Nanobody mutations against a Saccharospirillum DUF4864 domain-containing protein

Target, the DUF4864 domain-containing protein from Saccharospirillum: MRSLLLLLLCCQLLAAGVQAEDSDNALEDQFRNLITQQLSALRSGDAEAAWAWAHPNIKGRFLTADRFYTMIARQYQPLTEFSVIRFRELEAAGDNWMLPVWLRTDDDQQYLAVYVLSETNQGEWRIAGCQLAEYQPPGI

Starting nanobody binder, numbered sequentially along its chain: QVQLQESGGGLVQAGGSLRLSCAASGSISNFYFMGWYRQAPGKQREFVAISAEGLTYLAGSVKGRFTISRDNAKNTVYLQMNSLEPEDTAVYYCNVTAFFLFYWGQGTQVTVSA

Computed backbone of the complex, before any changes:
């Protein structure tokens, strides 16, 4: 009987140790990965792969991956024609997160793409929007 | 489904100030981005400023002279324009964005005389 109690205590301690991760660092890494995967899909013309990361509210508005991709290619062209990206600081914004991404296009223009990350009703994070701004170099 | 009403344009002497307002109404009431673009005669529309809840971004040519703010209760974005220069002469367009959907106002004229 005493040996079984020790085994149960060891299992509980191992389970408790798995929960020690820093959730803020993990969340930022998840957002960088989501955006990188969507941008890679947009760059390669893979409408279905780009669509997979879109929030359900986007999906309800555009209805198909092809309509979404066509809109991006027309209205957010730098997201399909970049050569370099760099992430900036993650910012909390109400129930959402905003993650600015600097990008340089193939024709050497620079933009700041401000991404919105929003939680789904299923508790998953998805890309909910983006807006392009003029890039402002630091420290000039 | 979304209507934008811009106001506050006009004629002003160089060094003067104007405040633009844009009120959004319609079926969408939560915009991730509210902002301003401008188009001078014979030029392409260019970015001026956006407000993204906890973030503001301004074009380099207006940084330090213009300020953007919003009142979410009124669904209204403001552009405070100080130290105006003749090069700021343009039609200023309000823009709002939700879910990759974006909407444009009809524009308000700003004219800065030397």
């Amino acid at each position: 009987m005493r040996s079984l109690l020790l085994l149960l205590l060891c299992c509980q301690l191992l389970a408790a140790g798995v929960q020690a991760e820093d959730s803020d660092n993990a969340l930022e890494d998840q957002f960088r990965n989501l955006i990188t995967q969507q941008l890679s899909a947009l760059r390669s013309g893979d409408a279905e792969a780009a669509w997979a990361w879109a929030h359900p509210n986007i999906k309800g508005r555009f209805l198909t991956a092809d309509r979404f991709y066509t809109m991006i290619a027309r209205q957010y062209q730098p997201l399909t024609e970049f050569s370099v990206i760099r992430f900036r600081e993650l910012e909390a914004a109400g129930d959402n997160w905003m993650l600015p991404v600097w990008l340089r296009t193939d024709d050497d223009q620079q933009y700041l793409a401000v991404y919105v990350l929003s939680e789904t009703n299923q508790g998953e994070w998805r890309i909910a929007g983006c807006q392009l701004a003029e890039y402002q170099p630091p420290g000039i | 489904q979304v209507q934008l009403q811009e106001s506050g344009g006009g004629l002003v002497q160089a060094g003067g100030s104007l405040r633009l307002s844009c009120a959004a109404s319609g079926s969408i009431s939560n915009f991730y981005f509210m902002g301003w673009y401008r188009q001078a005669p014979g030029k392409q529309r260019e970015f001026v400023a956006i407000s993204a809840e906890g973030l503001t971004y301004l074009a380099g040519s207006v940084k330090g002279r213009f300020t953007i703010s919003r009142d979410n209760a009124k669904n209204t974005v403001y552009l405070q324009m100080n130290s105006l220069e003749p090069e700021d002469t343009a039609v200023y367009y309000c823009n709002v964005t939700a879910f990759f959907l974006f909407y444009w106002g009809q524009g308000t004229q700003v004219t800065v005389s030397a």

All structures and outcomes described here were computed, and none was measured.

1. There was reason to expect that the binder mutations F31I and F102Q would strengthen binding. In CDR3, F102 had rested against target Q75, whereas Q102 hydrogen-bonded to that residue's backbone and to target Q131 and lay against target Y76. Position 31 in CDR1 made no lasting contact either way, so the new polar bonds were the likelier cause. This candidate became the incumbent.

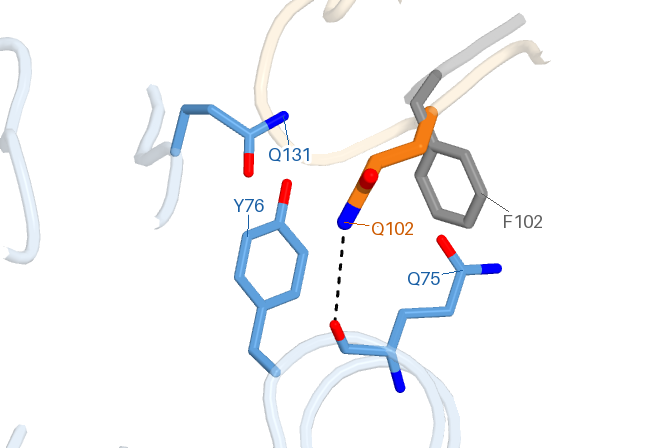
F102Q with target Q75, Y76 and Q131, showing the old side chain in gray, the new one in orange and target residues in blue. These views use one predicted model apiece and draw its polar contacts as dashes; the text follows the consensus of the predictions, so the two can differ.

2. Swapping in F33L and L55I was predicted to leave a far weaker binder. The smaller CDR1 residue kept target V114, C130 and Q131 but lost M98 and V116, and I55 in CDR2 also lost target M98. Three hydrogen bonds disappeared elsewhere. Poorer coverage of the target's hydrophobic strand surface was a plausible cause, and the incumbent stood.

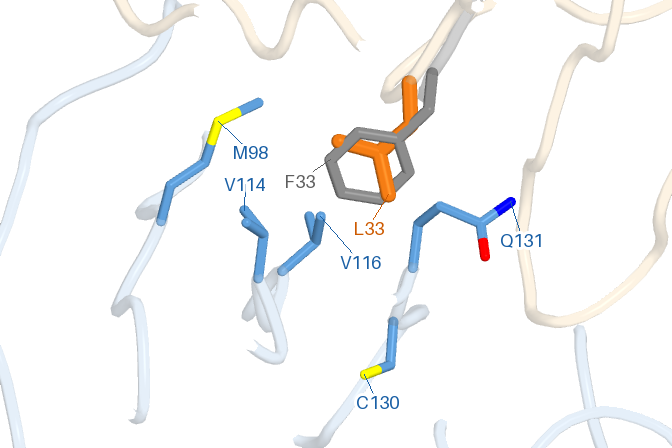
F33L with target M98, V114, V116, C130 and Q131.

3. Relative to the incumbent, F33W, L55Y, T97F and F99L were predicted to be highly detrimental to binding. The candidate could not be placed reliably on the target and was dropped. Three side chains grew, and F97 could not reproduce the threonine's hydrogen bonding to target Q131, but no single mutation could be blamed.

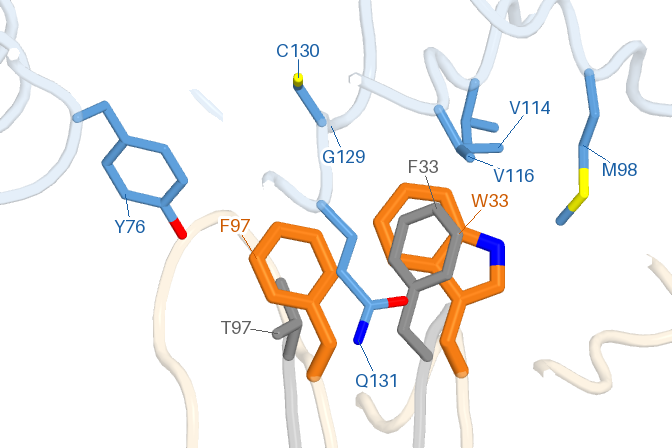
F33W and T97F with target M98, V114, V116, C130 and Q131.

4. Taken together, L55G and L101W appeared to disfavor modelled binding. Glycine gave up the leucine's contacts with target E91 and M98, while W101 in CDR3 met the same target residues as before, R61 and F62. Nearby, binder F99 lost target R61. The larger ring apparently did not make up for the missing CDR2 side chain, and neither mutation was kept.

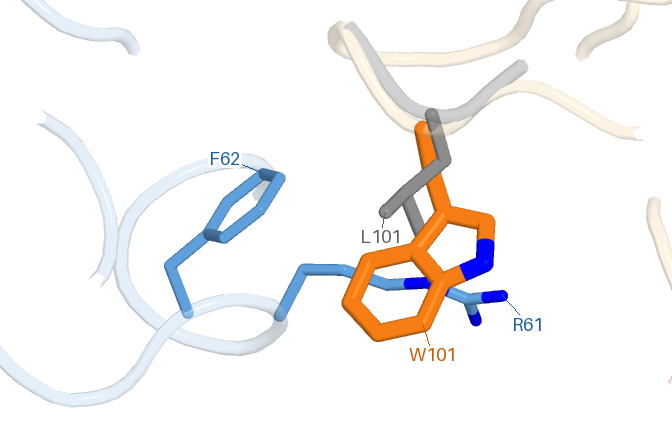
L101W beside target R61 and F62.

5. If L101Y and Q102M were made, binding was expected to be poorer. Y101 still lay against target R61 and F62. M102 retained target Y76 but, lacking an amide, lost the hydrogen bonds to target Q75 and Q131. That loss offered the simplest explanation, and the incumbent remained.

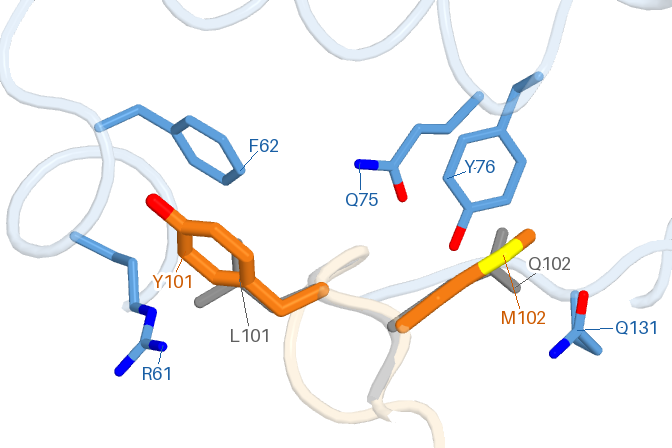
Q102M and L101Y with target R61, F62, Q75, Y76 and Q131.

6. There were grounds to expect stronger binding from I28L, L58Y, T97E and A98Q. In CDR3, position 97 exchanged a hydrogen bond to target Q131 for one to the backbone of target C130, while packing against G129 and C130. Q98 added a hydrogen bond to target R61, where alanine had made no stable contact. These gains probably outweighed the lost bond from binder Q102 to target Q75, since positions 28 and 58 had no regular partners. All four mutations entered the new incumbent.

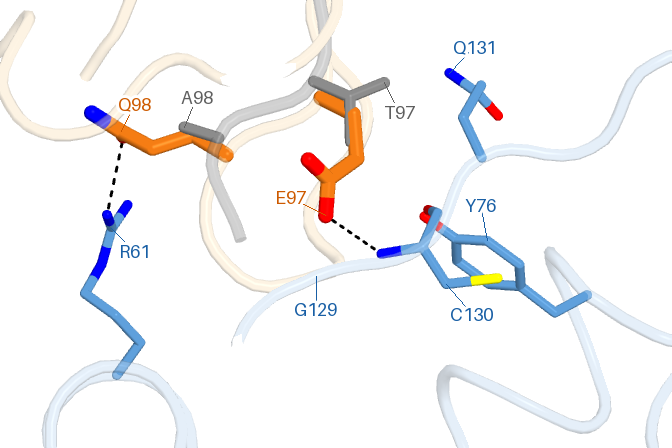
T97E and A98Q with target R61, G129, C130 and Q131.

7. Introducing E53V, Q98N, F99L and F100S was predicted to weaken the binder severely. No dependable complex emerged, and the candidate was discarded. Binder F100 had filled a hydrophobic pocket that included target I58, F62, F68, M71, I72 and I127. A small, polar serine would presumably leave it largely empty, although the other mutations may have contributed.

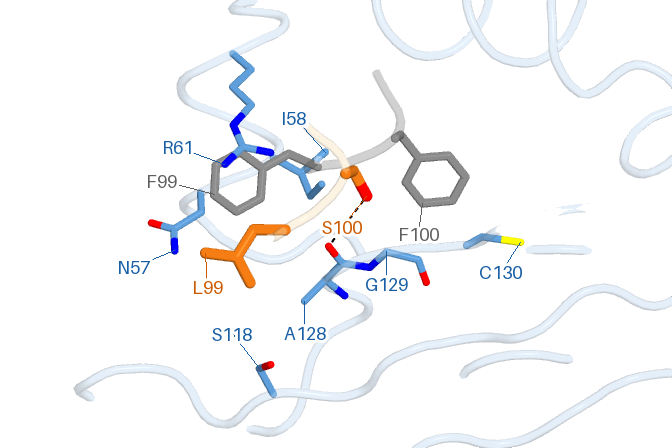
F100S and F99L with target N57, I58, R61, G129 and C130.

8. Compared with the incumbent, A52F and F100V were computed to be detrimental to binding. F52 in CDR2 added target A93 and V116 to its contact with M98, but V100 no longer reached target F68, I72, I127 or C130. Extra packing on the strands seemingly failed to offset an underfilled pocket, and the pair was not retained.

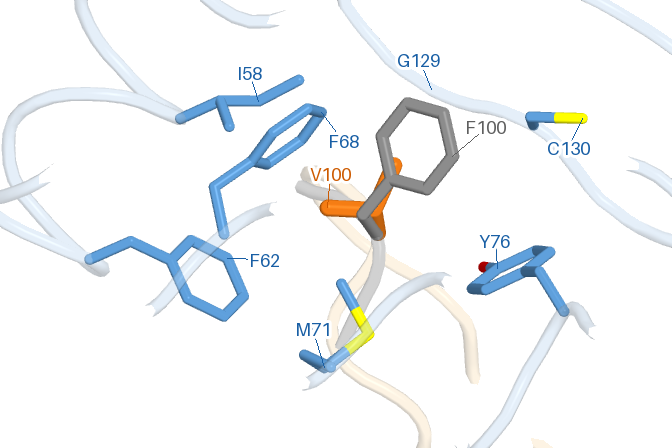
F100V among target I58, F62, F68, M71 and Y76.

9. As a pair, Y32F and F33L appeared to reduce predicted binding. Binder Y32 had packed against target V116 and A128 and hydrogen-bonded to S118, but phenylalanine held none of these, suggesting that the hydroxyl anchored the ring. L33 lost target V114 and C130. The incumbent kept both of its CDR1 residues.

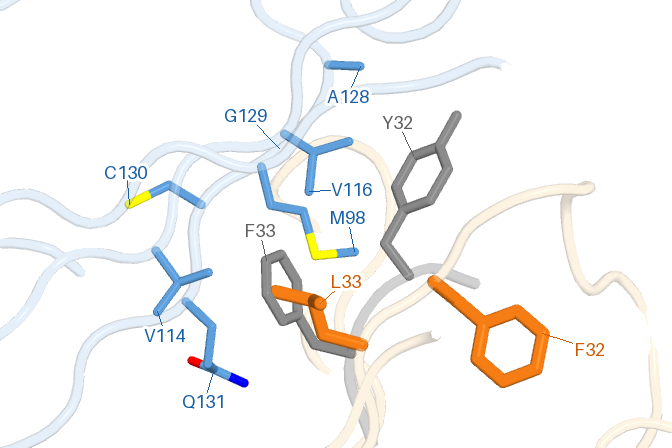
F33L and Y32F with target M98, V114, V116, A128 and C130.

10. With N30T and E53D in place, binding was expected to be comparable. Binder N30 had only grazed target N57 and had little to lose. D53 in CDR2 kept target A93 and traded M98 for a hydrogen bond to the backbone of target G94, plausibly an even exchange. The bond from binder Q98 to target R61 also lapsed without evident net cost. The incumbent was unchanged.

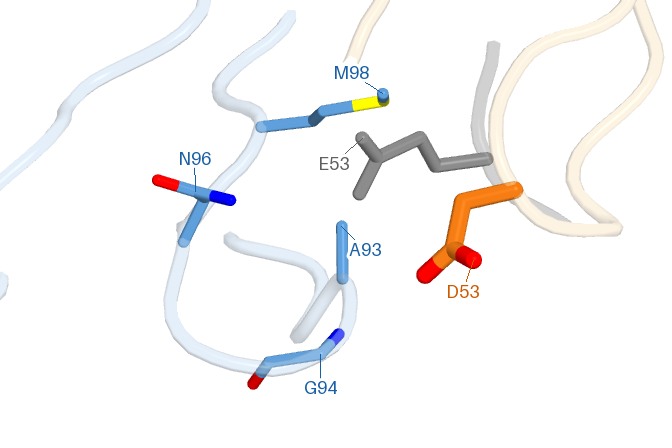
E53D with target A93, G94, N96 and M98.

11. There was reason to expect much weaker binding from E53G and Y57N. G53 only brushed target A93 and M98, and N57 lost the tyrosine's packing on target L112 and V114. Backbone hydrogen bonds at target C130 and L132 vanished too. Smaller CDR2 side chains probably loosened the hold on the strands, and the candidate was set aside.

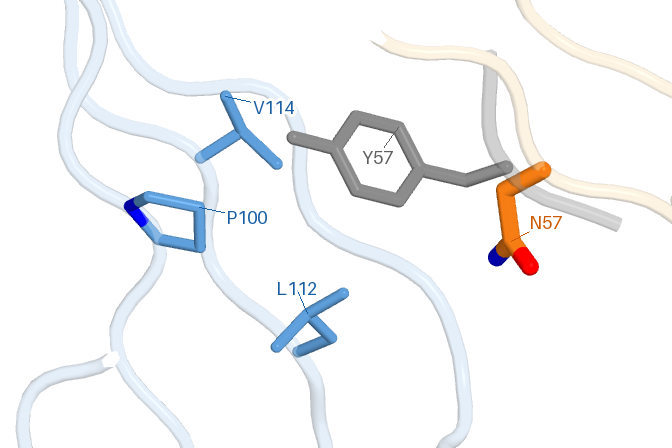
Y57N beside target P100, L112 and V114.

12. Swapping in F99L and F100L was predicted to leave about as good a binder. L99 kept target N57 and I58 but lost R61. L100 lost target I72 and I127, yet preserved the other pocket contacts, including F68, which valine had missed. Hydrophobic reach therefore seemed to matter more here than aromaticity. The incumbent retained both phenylalanines.

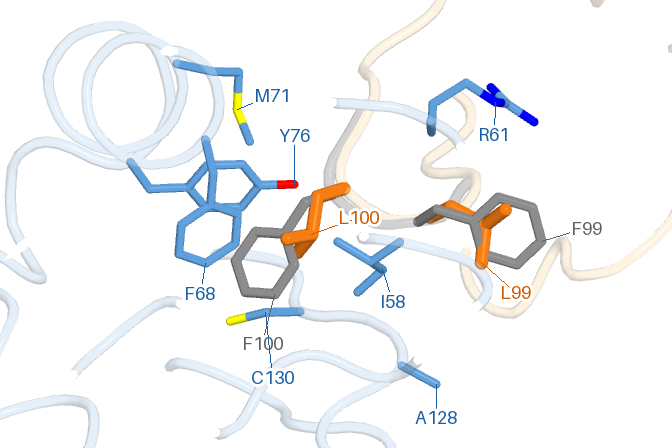
F100L and F99L with target I58, R61, F68, M71 and Y76.

13. Against the incumbent, Y57E and F100Y were predicted to be very harmful to binding. E57 gained a salt bridge to target R88 and kept L112 but lost V114. Y100 touched the same pocket residues as phenylalanine, though its backbone hydrogen bond to target Y76 disappeared. The contacts did not readily explain so large a decline, and burying a hydroxyl in a nonpolar pocket may have added to it. Both mutations were dropped.

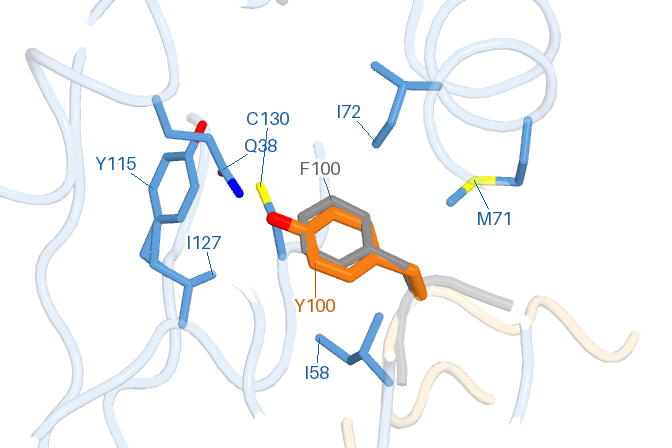
F100Y among target Q38, I58, M71, I72, Y115 and I127.

14. In combination, Y32I and Y103R appeared unfavorable for computed binding. I32 held target V116 but lost A128 and the hydrogen bond to S118, again pointing to a role for the tyrosine. Position 103 in CDR3 gave up only a marginal contact with target R61, although arginine could also have been repelled by that like charge. The incumbent stood.

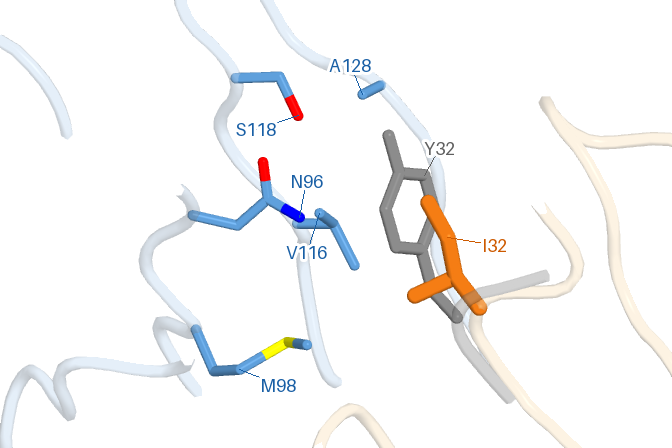
Y32I with target V116, S118 and A128.

15. If A52L and Q102W were introduced, far poorer binding was predicted. L52 contacted only target M98, as alanine had. W102 kept a hydrogen bond to target Y76 but merely packed against Q131, and binder Y32, F33 and Y37 each lost a contact on the target's strands. The added bulk may have shifted the binder, and neither mutation was carried forward.

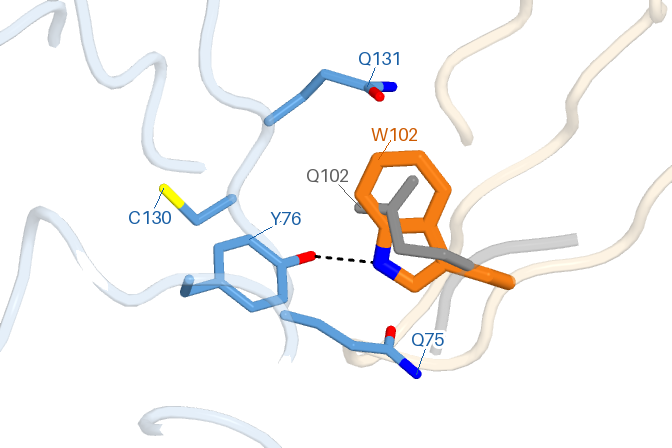
Q102W with target Q75, Y76, C130 and Q131.

16. Much weaker binding was to be expected from N30R, N95H, F100V and L101Y. The binder's position on the target was too uncertain to assign contacts, and the candidate was rejected. Valine had previously underfilled the pocket, and replacing N95 in CDR3 put a hydrogen bond to target Q131 at risk, but these possible causes could not be separated.

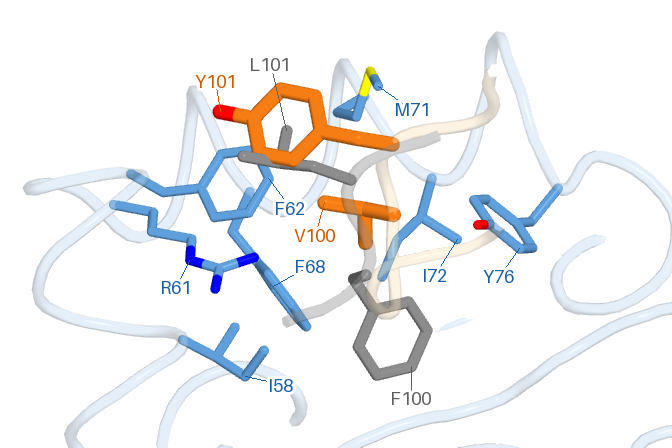
F100V and L101Y with target I58, R61, F62, F68 and M71.

17. Substituting F33W, E53D, Y57E and N95Q was predicted to yield a far weaker binder. No credible bound arrangement was obtained, so the incumbent remained. Because E53D had been tolerated earlier, suspicion fell on the other three positions, which together had covered target M98, L112, V114, V116, C130 and Q131.

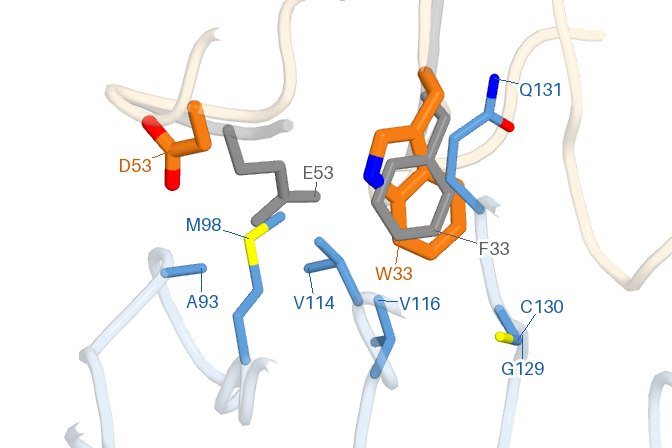
F33W and E53D with target A93, M98, V114, V116 and Q131.

The best design overall was candidate 6, which carried I28L, F31I, L58Y, T97E, A98Q and F102Q and was predicted, with a confidently modelled interface, to bind far better than the starting nanobody.

Its sequence was: QVQLQESGGGLVQAGGSLRLSCAASGSLSNIYFMGWYRQAPGKQREFVAISAEGLTYYAGSVKGRFTISRDNAKNTVYLQMNSLEPEDTAVYYCNVEQFFLQYWGQGTQVTVSA

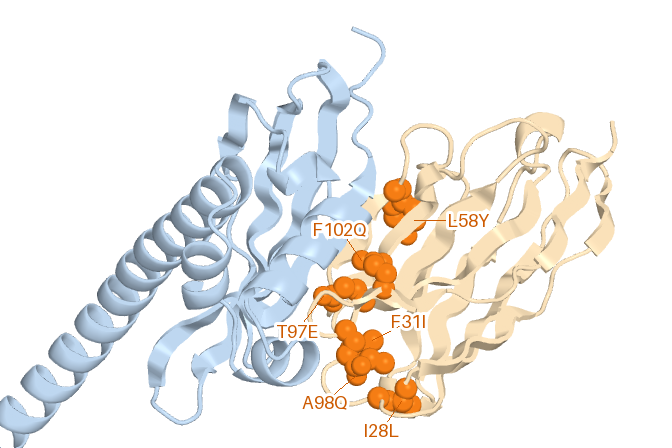
The whole final complex, with the target in pale blue, the binder in pale orange and side chains that differ from the start as orange spheres.

Since mutations always came in groups, the preferences at individual positions were inferred. The predictions favored a large nonpolar side chain at binder position 100, phenylalanine or leucine, in the pocket between the target's helices and strands, flanked by phenylalanine or leucine at 99 and leucine at 101. Around this core they favored polar binder residues able to form hydrogen bonds: N95 and Q102 with target Q131, E97 with the target C130 backbone and, less certainly, Q98 with target R61. Over the target's strands, they favored keeping the binder's aromatic Y32, F33 and Y57, along with L55, a small residue at 52 and an acidic one at 53. They argued against short or hydroxyl-bearing residues at 100, resizing position 33, enlarging 52, removing CDR2 side chains and replacing the amide at 102 with a hydrophobic group.